Shaping an antibody Fv against a ribonuclease P protein

The surface this antibody covers spans several strands and neighbouring helices of the ribonuclease P protein component from Chloroflexota. It mixes aromatic and aliphatic side chains with polar groups and positively charged arginines. All structures and binding effects described here come from computation, not from experiment.

Target sequence: MRGEQYLTKNKQYEAVYHNGNYQAGKELVFRILPNGLDFSRCGIVVSRNVGKAVVRNKVKRRVREILGKITLHPGFDIVVIARASAAEAKYSEIKKTAEDILLRAGLLAGEYEGSSSKTD

Starting antibody: VH: QVQLVQSGPEVKKPGASVKVSCKASGYTFEDYDLSWVRQAPGQGLEWLGWIIPLIERTNYAQKFQGRVTMTTDTSTSTASMELRSLRSDDTAVYYCARDAREPLPGGRYRQNLGFDPWGQGTLVTVSS VL: DIQMTQSPVSLSASVGDRVTITCRASQSVSKSLNWYQQKPGRAPKLLIYYASKLQTGGPSRFSGRGSETEFSLTISSLQPEDFATYYCQQTYGAPETFGQGTKLEIK

Co-folded model of the target and the binder:
Amino acid sequence: MRGEQYLTKNKQYEAVYHNGNYQAGKELVFRILPNGLDFSRCGIVVSRNVGKAVVRNKVKRRVREILGKITLHPGFDIVVIARASAAEAKYSEIKKTAEDILLRAGLLAGEYEGSSSKTD
Amino acid sequence: QVQLVQSGPEVKKPGASVKVSCKASGYTFEDYDLSWVRQAPGQGLEWLGWIIPLIERTNYAQKFQGRVTMTTDTSTSTASMELRSLRSDDTAVYYCARDAREPLPGGRYRQNLGFDPWGQGTLVTVSS
Amino acid sequence: DIQMTQSPVSLSASVGDRVTITCRASQSVSKSLNWYQQKPGRAPKLLIYYASKLQTGGPSRFSGRGSETEFSLTISSLQPEDFATYYCQQTYGAPETFGQGTKLEIK
Repeated sequence: MRGEQYLTKNKQYEAVYHNGNYQAGKELVFRILPNGLDFSRCGIVVSRNVGKAVVRNKVKRRVREILGKITLHPGFDIVVIARASAAEAKYSEIKKTAEDILLRAGLLAGEYEGSSSKTD
Repeated sequence: QVQLVQSGPEVKKPGASVKVSCKASGYTFEDYDLSWVRQAPGQGLEWLGWIIPLIERTNYAQKFQGRVTMTTDTSTSTASMELRSLRSDDTAVYYCARDAREPLPGGRYRQNLGFDPWGQGTLVTVSS
Repeated sequence: DIQMTQSPVSLSASVGDRVTITCRASQSVSKSLNWYQQKPGRAPKLLIYYASKLQTGGPSRFSGRGSETEFSLTISSLQPEDFATYYCQQTYGAPETFGQGTKLEIK
């Protein structure tokens, strides 16, 4: 889907935690590490402070859905961490936070990368 | 003001355990990593491990694996490090330090910004 | 583990001298190298990060250079308050290791 793959190994997460660029927003924290590959990989983690398992699973599903609709520049391993405030936030608020962080970090591709791309 | 304030000095016998606490203030505790470092008298600095408070994930130096446990309580902005099965060569000053990771302006990738601030240190003395 | 070796282990210098301390990594750490100043009885204080960036509030007489395996800290004009032990630290890989330290004594 959208050229993205998932982080599946503990070593991949550890590398991002240790060396990744940190970008924080109201509902989400991103840890971002160049991976040297032709594609990006994402992992989603929910803070223990979000709540019980049902709440955490709901938040994780919403974040996964949001990220699944975003086209990323290749070459990055990304861990997205949902904060406690994500449990009370609307889908649109979490989506805006994710897009704002990815734009600041320069990871959005396609029509997000520059509105002028549509006119060129 | 960003501060890390540690618990007071401890005197322990060999085989006992010690728990050192580190209370953070002046910043969003769960947004930064925290490392523990020790310094034996007259010696250099030795890294014990780090913890990510937001998800309470740890990475311990192999030398301490099995003897150290690091935890956090985000409601009180407090980190704790417990060292078990103490030996006389565990005598040291133990420090907590915030691992600053803020991105540089305009960069797509940022390196670790070093440890800042450090706690004041906690002397742990292990003697019979 | 990535070993960090500092040189010299100790040195004596006069106020006003230019002093250089070096740090060698056993493998490349890119620019993930920090320098700390520690005075007796106190916690270390971050001085230089990312090989060459001066921490906010640090004196401009301190500068850092290097990448990969070879790094140096230079004090352009030594002041009396610079008496301390200096440590390099790599943060490229776990365990995050420190050099053994360089004790700087003022003559």

HC and LC mark the antibody's heavy and light chains, and residues without either mark belong to the target. Numbering runs sequentially along each chain. Each design is compared with the parent sequence, meaning the best one so far.

In the starting model, HC W50, HC I52, HC I55 and HC R57 gather around target Y17, while LC E96 meets H18. HC D31, HC D33 and HC E56 form salt bridges with R83, R31 and R48, respectively.

Is binding preserved, improved or reduced following L to E at HC position 54, R to K at HC 57, Y to N at HC 109 and E to P at LC 96? Predicted binding is reduced. In the parent sequence, HC L54 rests against V29 and I81, HC R57 hydrogen bonds to N10, HC Y109 lies against L33 and P34, and LC E96 hydrogen bonds to H18. The new design cannot be placed reliably on the target. A charge beside hydrophobic residues may be costly, but no single substitution can be blamed.

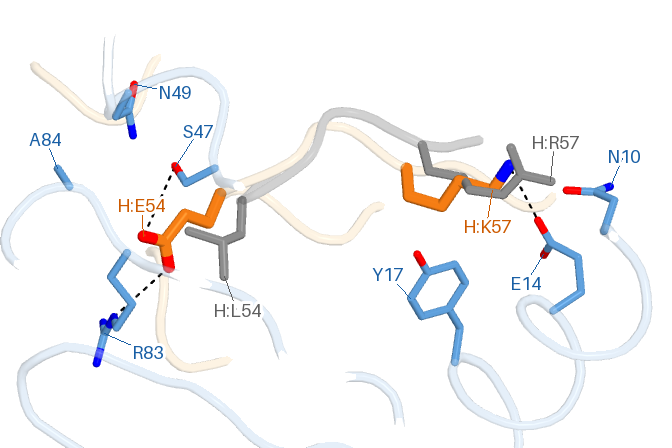
L to E at HC 54 and R to K at HC 57 are shown near target N10, Y17 and S47, with old side chains gray, new ones orange and target residues blue. In every panel, a dashed line is a polar contact in that particular model; some don't hold up in repeat predictions, and the text doesn't count them.

How would you characterise the impact of I to W at HC position 52 on the bound state? The bound state is predicted to be destabilised. This CDR-H2 isoleucine sits against Y17. The much larger indole may not fit there, although the model offers no dependable arrangement to confirm it.

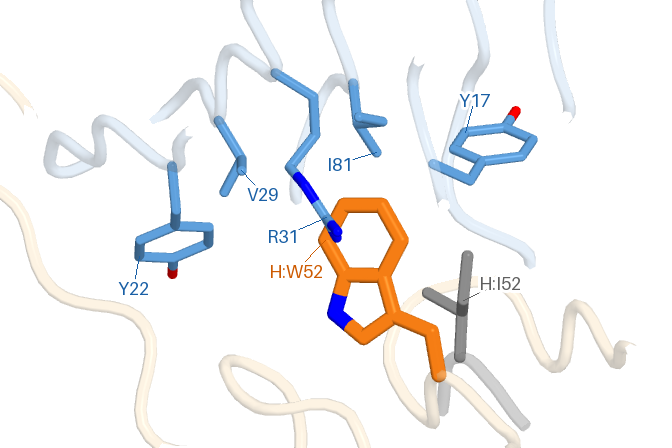
I to W at HC 52 is shown with target Y17, Y22, V29, R31 and I81.

Is I to W at HC position 55 tolerated without loss of affinity? Yes, with predicted affinity about unchanged. Tryptophan keeps the isoleucine's contacts with Y17, V45 and I81 and also reaches Y13. The antibody shifts, however: HC D33 trades its salt bridge to R31 for contacts with Y17, while HC W50 and HC R57 leave that ring. Gains and losses appear to cancel, and the parent sequence stays.

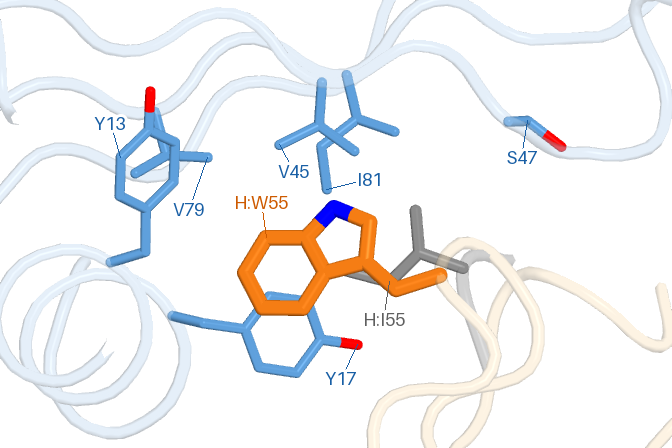
I to W at HC 55 is shown with target Y13, Y17, V45 and I81.

What happens to binding following T to Y at HC position 28, E to D at HC 56, A to T at LC 94 and E to Y at LC 96? Computed binding is greatly reduced. Beforehand, HC T28 has no steady contact and LC A94 only grazes H18, whereas HC E56 pairs with R48 and LC E96 hydrogen bonds to H18. Disturbing those polar contacts could account for the loss, but the new complex is too uncertain to tell.

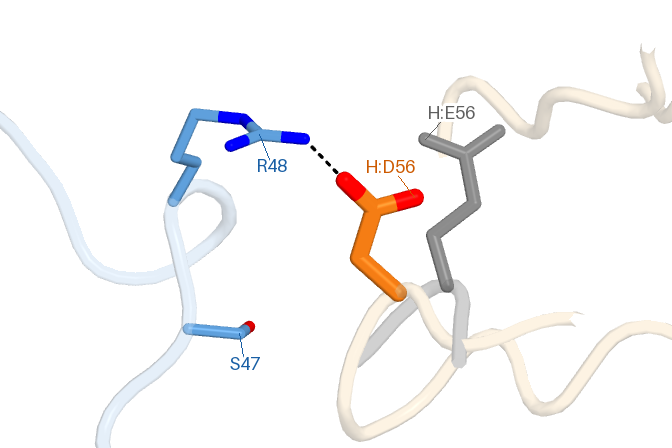
E to D at HC 56 is shown beside target S47 and R48.

How does I to F at HC position 52 affect the bound state? It is strongly destabilised in the prediction, and no trustworthy binding geometry emerges. Two aromatic replacements have now fared worse than isoleucine, suggesting that the space beside Y17 suits a smaller, branched side chain.

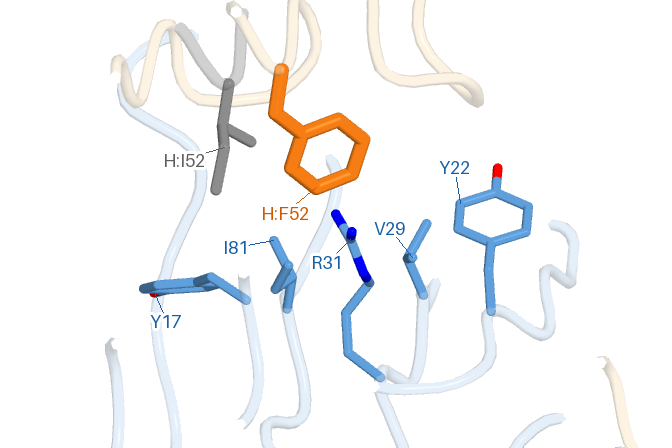
I to F at HC 52 is shown with target Y17, Y22, V29, R31 and I81.

Is E to D at LC position 96 tolerated without loss of affinity? Yes, and predicted affinity even improves. Aspartate, one methylene shorter, keeps this CDR-L3 residue's hydrogen bond to H18 but no longer presses against it. Meanwhile, HC Y109 gains contacts with N21, I32 and F76, and HC R110 leaves N21. The shorter acid may let the neighbouring loops settle more comfortably. This design becomes the parent sequence.

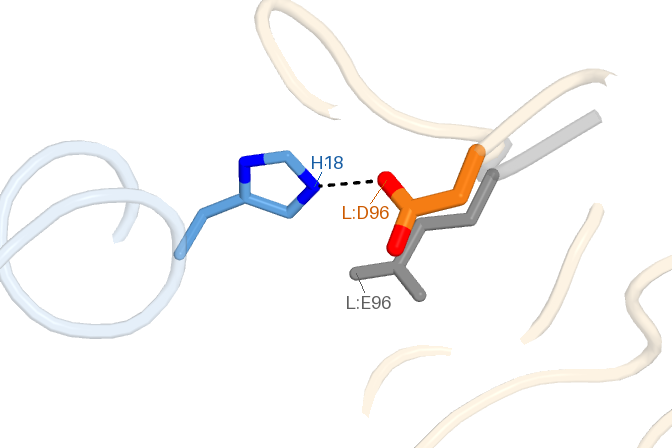
E to D at LC 96 is shown beside target H18.

Is binding preserved, improved or reduced following W to F at HC position 50, I to F at HC 55, R to N at HC 101 and Y to T at HC 109? It is predicted to be sharply reduced. In the parent sequence, HC W50 touches Y17 and H18, and HC I55 meets Y17, V45 and I81. HC R101 hydrogen bonds to the backbone of Y17, H18 and G20, while HC Y109 covers N21, I32, P34 and F76. Shrinking three of these side chains plausibly removes too much interface, but without a reliable model their effects cannot be separated.

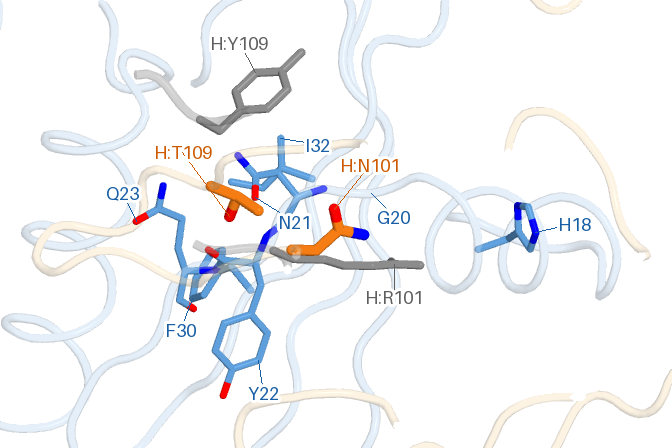
Y to T at HC 109 and R to N at HC 101 are overlaid on the parent sequence's pose near target H18, G20, N21 and I32.

How would you characterise the impact of N to R at HC position 112? The modelled bound state is stabilised. The asparagine in CDR-H3 scarcely reaches H18, whereas arginine hydrogen bonds to its backbone, probably helped by its greater length. The backbone of LC A94 also gains a hydrogen bond to H18, although HC D31 loses one to Y22 and HC L54 loses packing against S47. The arginine is carried forward.

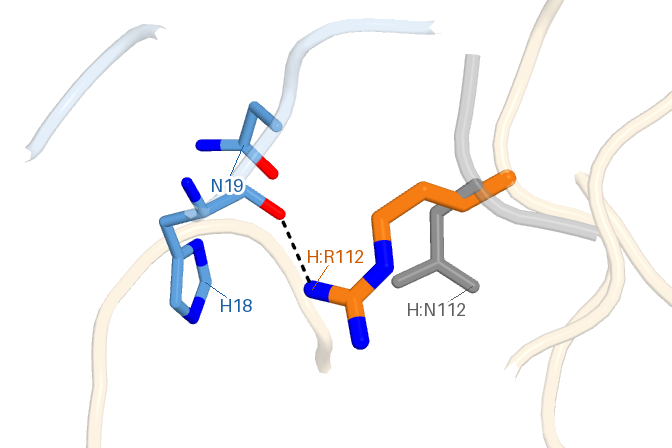
N to R at HC 112 is shown with target H18 and N19.

Can R to Q at HC position 112 be made without loss of affinity? No, predicted affinity falls. Glutamine makes no lasting target contact, so the bond to the H18 backbone disappears, as does the bond from LC A94 to H18. Both amides trail arginine here, which points to its reach or its guanidinium group as the useful feature. Arginine stays.

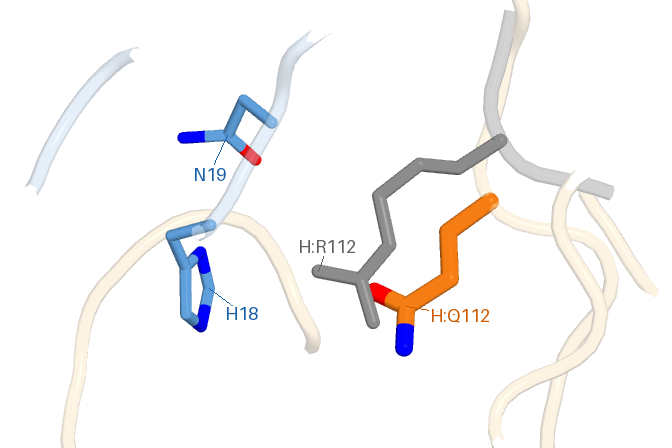
R to Q at HC 112 is shown with target H18 and N19.

How does binding respond to I to P at HC position 52? Expected binding is greatly reduced. The isoleucine now lies against both Y17 and R31, and its replacement leaves the antibody without a credible placement. Proline restricts the backbone and lacks an amide hydrogen, so it may distort CDR-H2. Avoiding bulk is apparently not enough at this position.

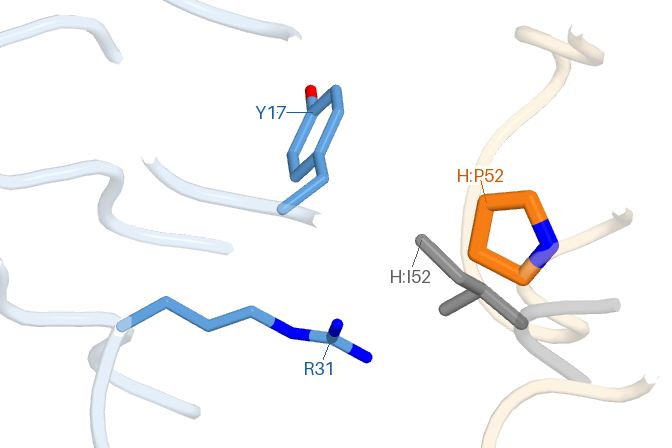
I to P at HC 52 is shown with target Y17 and R31.

What is the impact on the bound state of T to A at HC position 58, D to E at HC 99, G to S at LC 93 and A to L at LC 94? The bound state is predicted to be greatly stabilised. LC L94 packs against H18, where alanine offered a backbone hydrogen bond. LC 93 still only brushes H18, and neither HC position has a steady target contact before or after.

The antibody also shifts. The backbone of HC G106 bonds to Q23, and HC R108 settles against Q23 and A105. Hydrogen bonds are lost from HC R101 to the G20 backbone, from HC R112 to the H18 backbone and from LC Y92 to N19. Better packing around H18 and a reseated CDR-H3 may explain the gain, but the credit belongs to the group. All four substitutions enter the parent sequence.

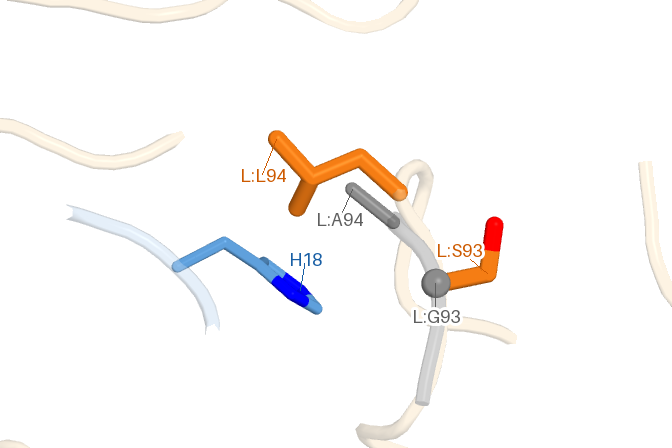
A to L at LC 94 and G to S at LC 93 are shown beside target H18.

Is E to D at HC position 56, on its own, tolerated without loss of affinity? Yes, computed affinity is essentially unchanged. Either acid forms the salt bridge with R48, so charge seems to matter more than length. This hints that the substitution was not the main problem when it appeared earlier with three others, although that parent sequence was different. Glutamate is retained.

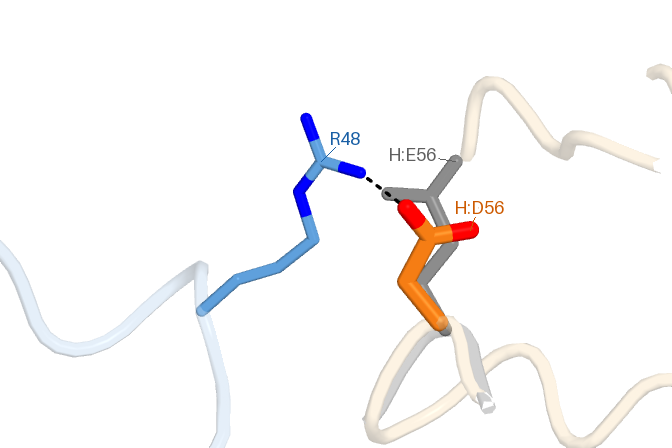
E to D at HC 56 is shown beside target R48.

Is binding preserved, improved or reduced following L to G at HC position 54, R to K at HC 108, Y to L at LC 92 and S to K at LC 93? Modelled binding is reduced. The last three positions keep their contacts: HC 108 with Q23 and A105, LC 92 through its backbone with H18, and LC 93 faintly with H18. Glycine at HC 54 gives up the leucine's packing against V29, S47 and I81, and its backbone bonds to R48 instead of S47. HC E56 also loses its salt bridge, and HC W50 parts from H18. The missing leucine is a plausible cause, though it is not tested alone.

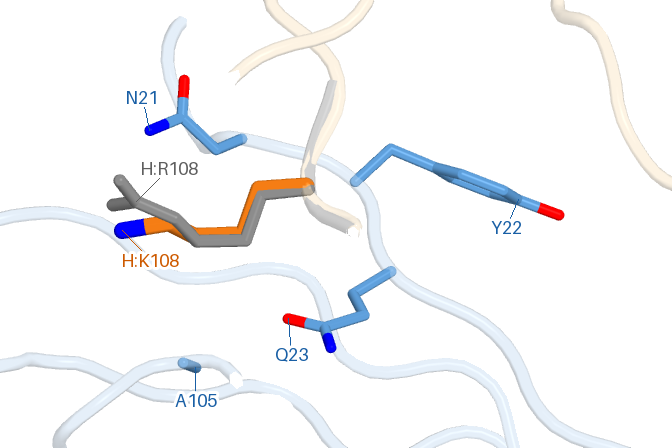
R to K at HC 108 is shown with target N21, Y22, Q23 and A105.

How would you characterise the impact of G to I at HC position 106? The bound state is predicted to be destabilised. The backbone hydrogen bond to Q23 gives way to one with the backbone of A105. HC R108 loses contact with Q23 and HC Q111 loses packing against Y22, although HC D31 gains a backbone bond to Y22. A branched side chain may push CDR-H3 into a less suitable shape.

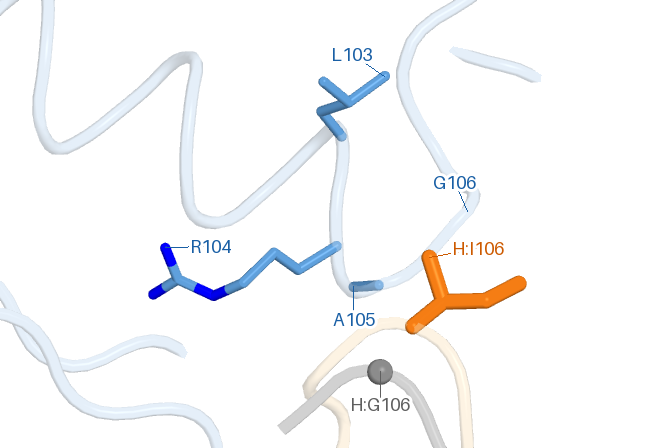
G to I at HC 106 is shown with target L103, R104, A105 and G106.

Is G to N at HC position 106 tolerated without loss of affinity? Yes, expected affinity stays about the same. Asparagine only skims the target, but the backbone of HC G107 takes over the hydrogen bond to Q23, and HC R108 moves from Q23 to N21. Glycine is therefore not essential, perhaps provided the loop can still bond to Q23. The parent sequence is kept.

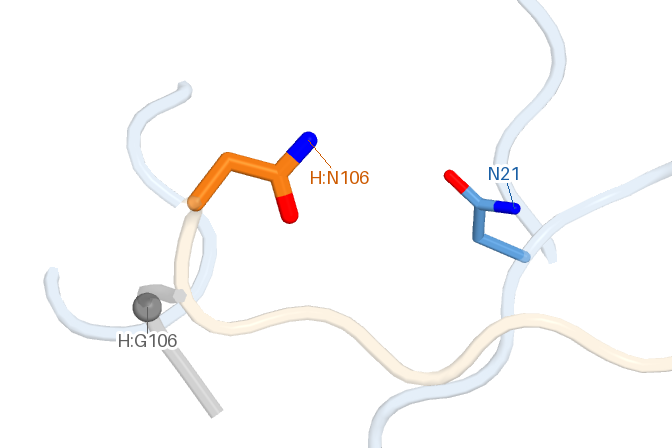
G to N at HC 106 is shown near target N21, with the parent antibody overlaid on the new pose.

The best design overall carries T to A at HC 58, D to E at HC 99, N to R at HC 112, G to S at LC 93, A to L at LC 94 and E to D at LC 96. It is predicted to bind far better than the starting antibody, and its interface is modelled with confidence.

Final antibody: VH: QVQLVQSGPEVKKPGASVKVSCKASGYTFEDYDLSWVRQAPGQGLEWLGWIIPLIERANYAQKFQGRVTMTTDTSTSTASMELRSLRSDDTAVYYCAREAREPLPGGRYRQRLGFDPWGQGTLVTVSS VL: DIQMTQSPVSLSASVGDRVTITCRASQSVSKSLNWYQQKPGRAPKLLIYYASKLQTGGPSRFSGRGSETEFSLTISSLQPEDFATYYCQQTYSLPDTFGQGTKLEIK

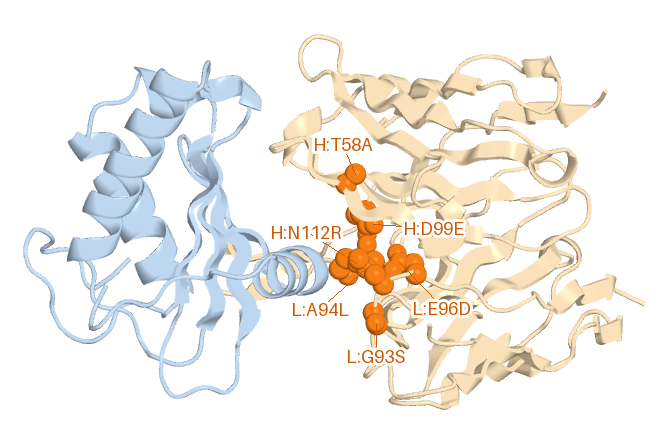
The whole final complex is shown with the target pale blue, the antibody pale orange and the side chains that differ from the start as orange spheres.

Against this target, the predictions favour a hydrophobic CDR-H2 over Y17, V29, V45 and I81, with isoleucine at HC 52, leucine at HC 54 and either isoleucine or tryptophan at HC 55. Acids meet the surrounding arginines: HC E30 and HC D31 pair with R83, HC D33 with R31, and either acid at HC 56 with R48. Around H18, the favoured combination is a short acid at LC 96, leucine at LC 94 with its accompanying substitutions, and arginine at HC 112, which in the final model both bonds to and packs against the histidine. HC W50 spans Y17 and H18, while HC R101, HC Y109 and HC Q111 cover Y22 and the CDR-H3 backbone holds Q23.

The predictions argue against aromatic residues or proline at HC 52, amides at HC 112 and isoleucine at HC 106. With less certainty about individual causes, they also discourage removing the hydrophobic side chain at HC 54 or replacing several established contact residues at once.